The target is a DUF1990 domain-containing protein from the Terrabacteria group.

Target sequence: MLIDAFMPRYDFREVHSVVIRSAAASVFKAIRSVTPAEMPLVGTLYALRALPNRLLGRGPGIRPEVQRSLLDQALQGGFVLLAETPQQEIVVGTVGAFWSLRGGPSVTLASAEEFITFARPGYAKAAMNFSMEPLDGDIRLRTETRVLATDPVSRRRFARYWMVIHAGSALIRRMWLRAIKQRAEMG

Starting minibinder: SEEEEELELASIEFILGIFYESELELIEAFRKKGIISDEEAEKAKEELERLFRRALRLVKEIFQ

In silico complex, binder last:
């Protein structure tokens, strides 16, 4: 897998998969095009959150961007494209102090090389892929996220952060895969 | 693992439950302060419960 070239070692790892009854080309197109509006549960959670404002006679509040693809939003929001093999794998990466409410000093990556060589203490590096495997006429789509802290203090901070958010991360990854599956199988 | 997935699902259901109770308390506070009527409060609580049960069903489907 291409992700091995960018993060062969890691402190934390999360893997999810789904079986999709569609062609590899359709699955790859869906990875690049699926939107937040297509994720299950998103509309219900939004309605739950908006209820108090409705009672106060206010608008629904800040609306998330729902018309751009999830992947495009990630690439515009601090992820960099690391590598891509059409119809096989796409890998993106980012760096941050994810445990910090203020986010720490901003880190902007301009390239995959900057991701690979980033070693400044006080951060964690995250790499995420989508990879496809043929499965008897179907496609097994996998998403793997790897995290490597840049120093031992950051590793401990990420460990605590991960304990808090890991169930939510699993939910988001499952929703993302289901949205990709539904779009790919409609084509 | 199956045990890990069960824990993840339970954690999400627990968080949704906390959110549900927090919103119930908020609706009741709005009613007590006169911001909304008793009828508006009842309708809001019914809608909240409907959305909460829908969220629980969807979360279970997403995990299985």
């Amino acid at each position: 897998m291409l992700i091995d070239a960018f993060m062969p070692r890691y402190d934390f790892r999360e893997v999810h998969s789904v079986v999709i009854r569609s062609a590899a080309a359709s699955v790859f197109k869906a990875i690049r095009s699926v939107t937040p509006a297509e994720m299950p549960l998103v509309g219900t959670l939004y309605a739950l959150r908006a209820l108090p404002n409705r009672l106060l006679g206010r608008g629904p509040g800040i609306r998330p961007e729902v018309q751009r693809s999830l992947l495009d939003q990630a690439l515009q929001g601090g992820f960099v494209l690391l590598a891509e093999t059409p119809q096989q794998e796409i890998v993106v990466g980012t760096v941050g102090a994810f445990w910090s409410l203020r986010g720490g000093p901003s880190v902007t990556l301009a390239s995959a090389e900057e991701f690979i060589t980033f070693a400044r203490p006080g951060y964690a590096k995250a790499a995420m892929n989508f990879s496809m495997e043929p499965l008897d006429g179907d496609i097994r789509l996998r998403t793997e996220t790897r995290v490597l802290a840049t120093d031992p203090v950051s590793r401990r901070r990420f460990a605590r952060y991960w304990m808090v958010i890991h169930a939510g991360s699993a939910l988001i990854r499952r929703m993302w895969l289901r949205a990709i599956k539904q779009r790919a199988e409609m084509g | 693992s199956e045990e890990e997935e069960e824990l993840e699902l339970a954690s999400i259901e627990f968080i949704l439950g906390i959110f549900y109770e927090s919103e119930l308390e908020l609706i009741e506070a709005f009613r007590k302060k006169g911001i909304i009527s008793d009828e508006e409060a009842e309708k809001a609580k019914e809608e909240l419960e409907r959305l909460f049960r829908r969220a629980l069903r969807l979360v279970k489907e997403i995990f299985q």

Every structure and every shift in binding described here is a computed prediction, unconfirmed by experiment.

We begin with A44K and L58Y in the binder's second helix, a pair predicted to be strongly deleterious. In the parent sequence, our best design so far, A44 rests against target L55 and L58 against target L41. The variant has no reliable bound structure. Larger, more polar side chains may fit these hydrophobic spots poorly, though either swap could be responsible.

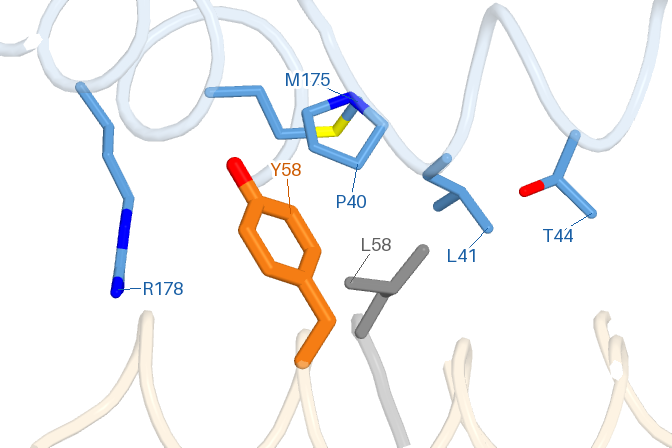
L58Y near target P40, L41 and T44, with the old side chain gray, the new one orange and target residues blue. These views use one predicted model apiece and draw its polar contacts as dashes; the text follows the consensus of the predictions, so the two can differ.

I12F with R54S underperforms badly in silico. I12, in the first helix, lies against target A167 and L171, while the binder's R54 hydrogen-bonds to target T44. The complex becomes uncertain, so we can only infer that the ring crowds its site, that serine falls short of T44, or both.

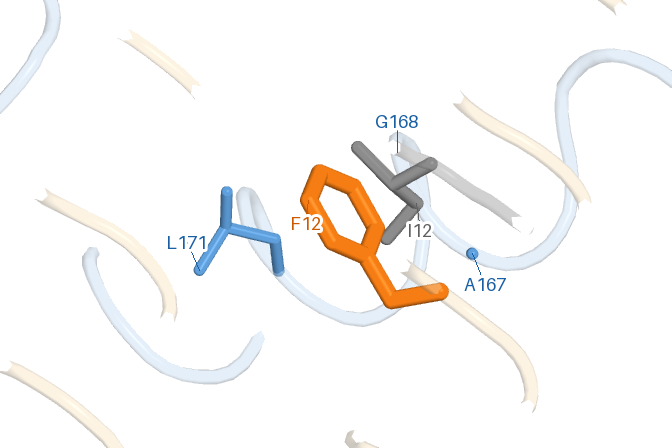
I12F beside target A167, G168 and L171.

Combining E4N and L51K is expected to reduce affinity sharply. Binder E4 has no lasting contact, but binder L51 nestles against target A47 and L48. A charge on that nonpolar patch is the likelier problem, although no dependable complex emerges to confirm it.

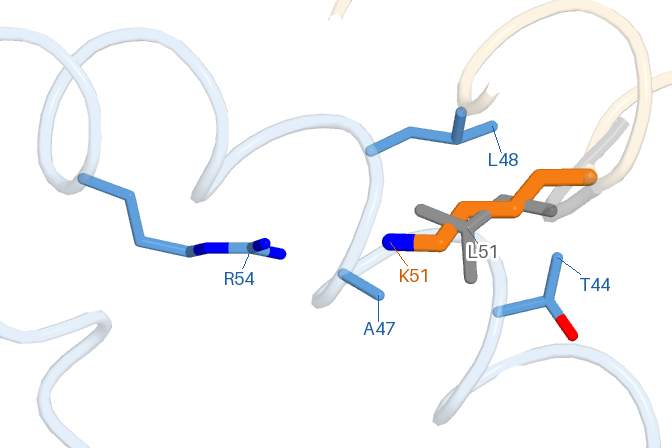
L51K with target T44, A47 and L48.

The next variant carries L7R, F30Y and L48N, and is predicted to be deleterious. Position 7 makes no stable contact either way. F30 covers target P52, L55 and L56, whereas the tyrosine here holds only the leucines. Binder position 48 meets target L51 as either residue. The lost proline contact may matter, but we cannot single out a swap.

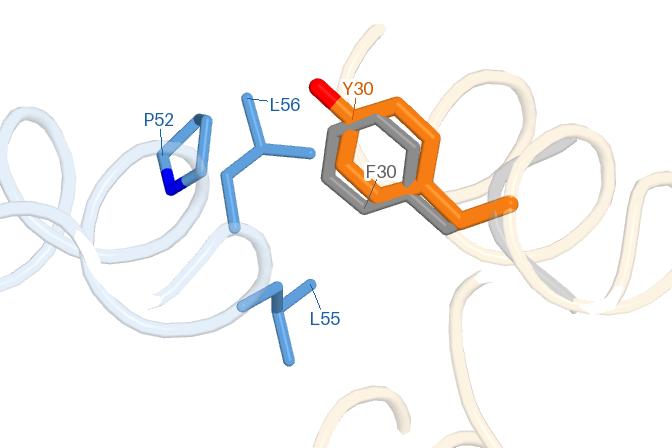
F30Y against target P52, L55 and L56.

F30M plus V59F underperforms by a wide margin in silico. Flexible methionine replaces the ring over target P52, L55 and L56, and a bulky ring replaces the valine touching target L41. Either could spoil the fit, and the binder's placement is too uncertain to tell.

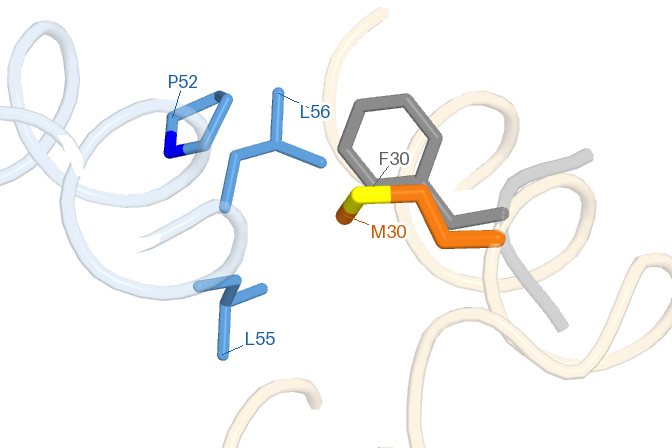
F30M near target P52, L55 and L56.

Together, E8D, F30Y and E42K are predicted to be neutral. Binder E8 lies along target H166, A167 and A170; the shorter aspartate gives up A170 but hydrogen-bonds to H166. Y30 keeps the phenylalanine's contacts, and position 42 stays uninvolved. Elsewhere, the binder's I62 gains a backbone hydrogen bond to target R174, and its F63 reaches target A170. These gains bring no net advantage, so the parent sequence stands.

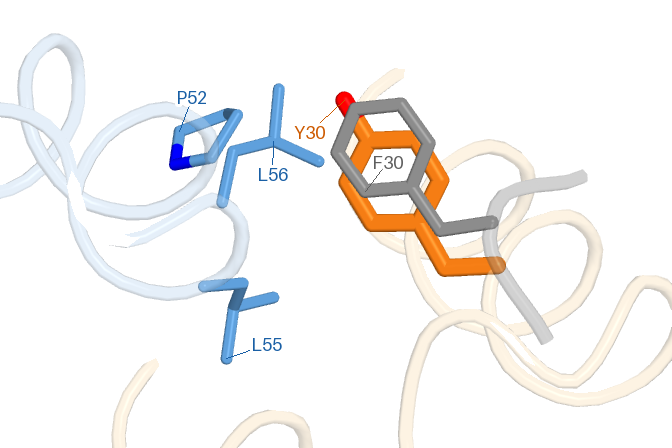
F30Y alongside target P52, L55 and L56.

L9E with E23D is expected to reduce affinity. Position 9 does not engage the target before or after. E23 leans on target P52, while the shorter aspartate only grazes P52 and target L48. Binder F19, F30 and I35 also lose contact with target L48, P52 and L56, respectively. Loosening along this target helix may outweigh the gains at binder L51, I62 and F63.

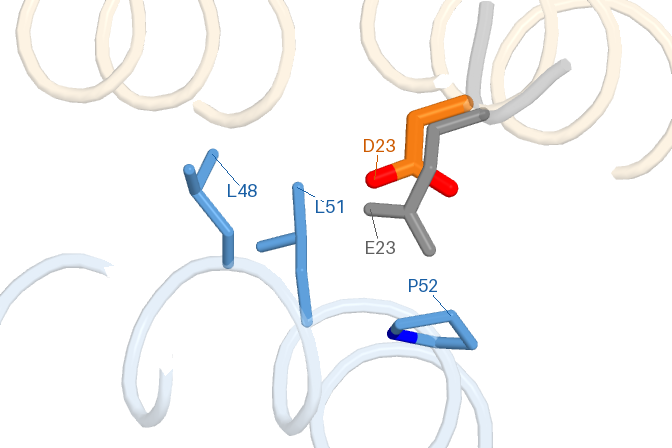
E23D near target L48, L51 and P52.

Now consider I12W, F19Y and L48F, which are predicted to be highly deleterious. The binder's original I12 touches target L171 and A167, its F19 touches target L48, and its L48 touches target L51. Each swap adds bulk, so crowding is plausible, but there is no trustworthy bound structure to check.

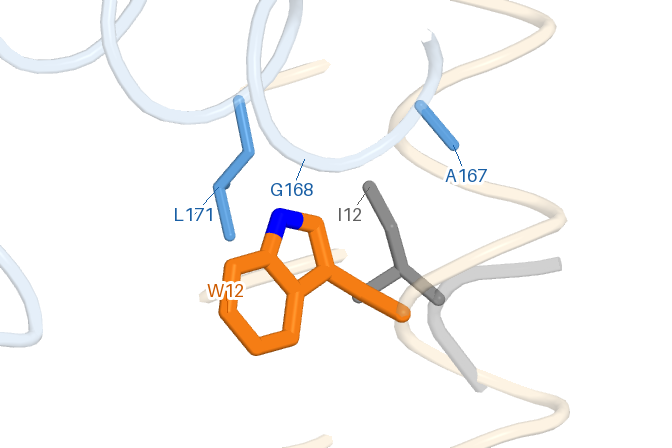
I12W, with the variant overlaid on the earlier design's pose, beside target A167, G168 and L171.

In silico, E5R with L58F falls far short of the parent sequence. The first swap removes a salt bridge to target R174, and the second puts a ring where leucine meets target L41. No convincing complex forms. Both variants with an aromatic residue at 58 fare poorly, hinting at limited room, though neither tests it alone.

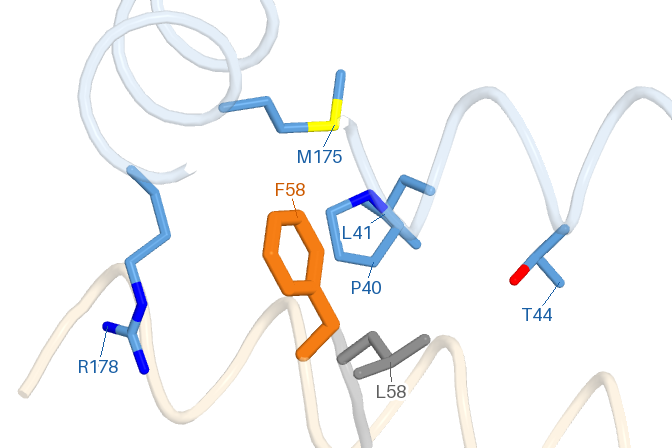
L58F among target P40, L41, T44, M175 and R178.

The combination L7R, E8D and F30Y outperforms the parent sequence in silico. D8 again hydrogen-bonds to target H166, Y30 covers target P52, L55 and L56, and the extra I62 and F63 contacts return. This variant differs from the neutral one only in having L7R instead of E42K. Neither position holds the target, so the contacts leave the difference unexplained. All three swaps enter the parent sequence.

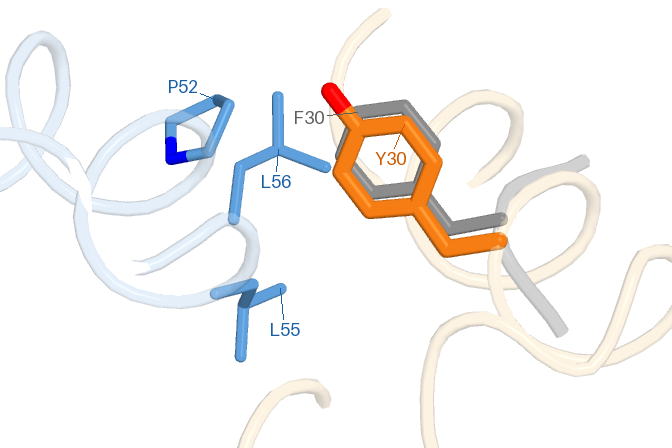
F30Y and target residues P52, L55 and L56.

On that background, D8E, E47H and Q64E are predicted to be deleterious. Glutamate at 8 still touches target H166 and A167 but loses the hydrogen bond. H47 trades a salt bridge to the target's R54 for contact with target L51, which binder L48 no longer reaches. The terminal residue stops brushing target R174 and R178. The lost polar interactions are a reasonable explanation.

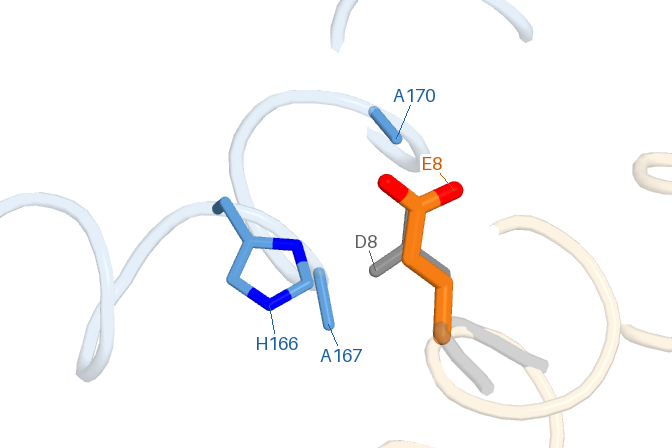
D8E beside target H166, A167 and A170.

Pairing E23N with L48N is expected to enhance affinity. N23 preserves the contact with target P52 and adds a hydrogen bond to the backbone of target L48. Unlike a carboxylate, its amide can donate to a backbone carbonyl. Meanwhile, binder position 48 eases away from target L51, and F19 from target L48. Since L48N also appeared in an underperforming variant, the new bond is the more plausible benefit. Both swaps carry forward.

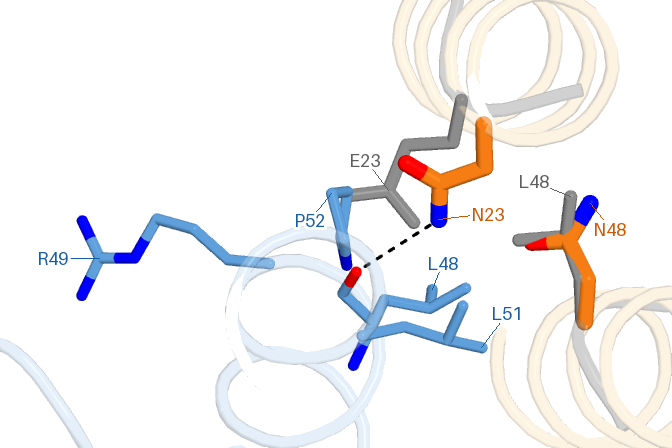
E23N and L48N with target L48, R49, L51 and P52.

E5R and F52Y are predicted to be beneficial. Position 5 loses its salt bridge to target R174, although the arginine still lies against it, and binder position 52 only skims target L48 with either ring. Compensation may come from elsewhere: binder E61 forms a salt bridge with target R178, and L58 reaches target P40, even as I62 sheds some contacts. Both swaps are kept. E5R is therefore tolerable here, which points more suspicion at its earlier partner, L58F.

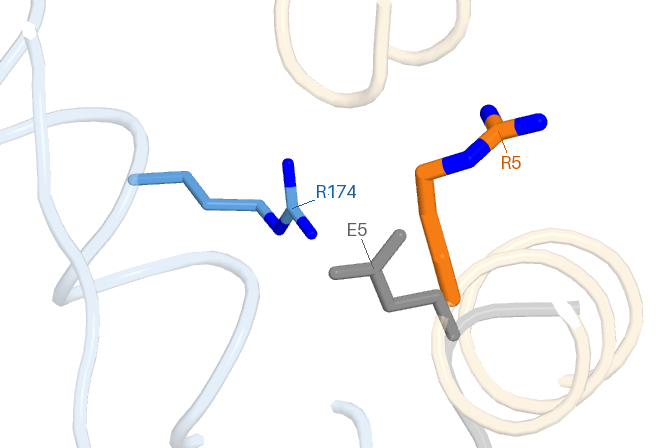
E5R next to target R174.

With D8Q and N23Y, expected affinity drops steeply. Q8 touches target A167 and A170 but loses the bond to H166. Y23 still bonds to the backbone of target L48 and spreads onto target L48 and L51, yet binder Y30, I35 and A44 lose target P52, L56 and L55, respectively. The large ring may wedge this end of the interface apart.

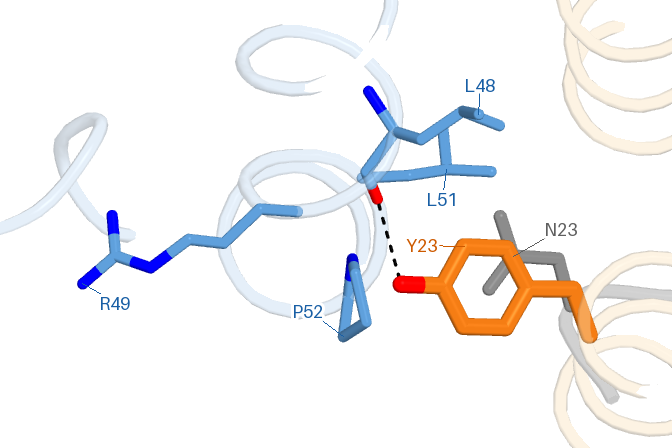
N23Y with target L48, R49, L51 and P52.

F19Y together with L51A underperforms heavily in silico. Binder position 19 loses its faint contact with target L48, while alanine at 51 keeps that leucine but cannot reach target A47. Binder L58 also leaves target P40. Thinner hydrophobic packing may be the cost, despite a restored salt bridge from binder E47 to target R54 and regained I62 contacts.

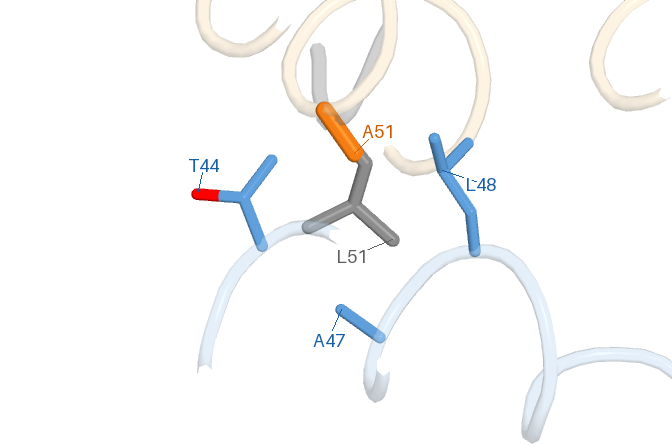
L51A near target T44, A47 and L48.

The best design overall carries E5R, L7R, E8D, E23N, F30Y, L48N and F52Y. It far outperforms the start in silico, with a confidently modelled interface.

Final sequence: SEEERERDLASIEFILGIFYESNLELIEAYRKKGIISDEEAEKAKEENERLYRRALRLVKEIFQ

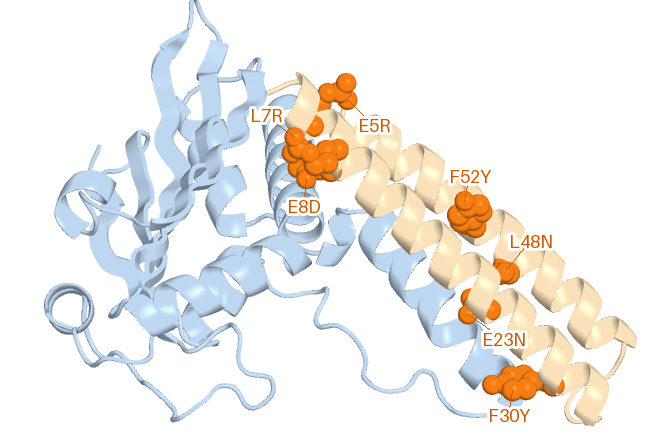
The final complex, with the target pale blue, the binder pale orange and side chains that differ from the start as orange spheres.

So what does this target want? The predictions favor a hydrophobic face fitted closely to its helices. Binder L26 and an aromatic residue at 30, the loop's I35 and I36, and a small A44 together cover target P52, L55 and L56. Binder L51 meets target A47 and L48, L58 and V59 meet target L41, and I12, I62 and F63 gather around target L171.

Around that face, the predictions favor well-placed polar groups: binder D8 and E4 bonding to target H166, N23 to the backbone of target L48, R54 to target T44, and E61 pairing with target R178. They disfavor variants with aromatic rings at binder positions 12, 23, 58 or 59, lysine at 44, or lysine or alanine at 51. Because every swap came with others, these preferences remain inferences from combinations.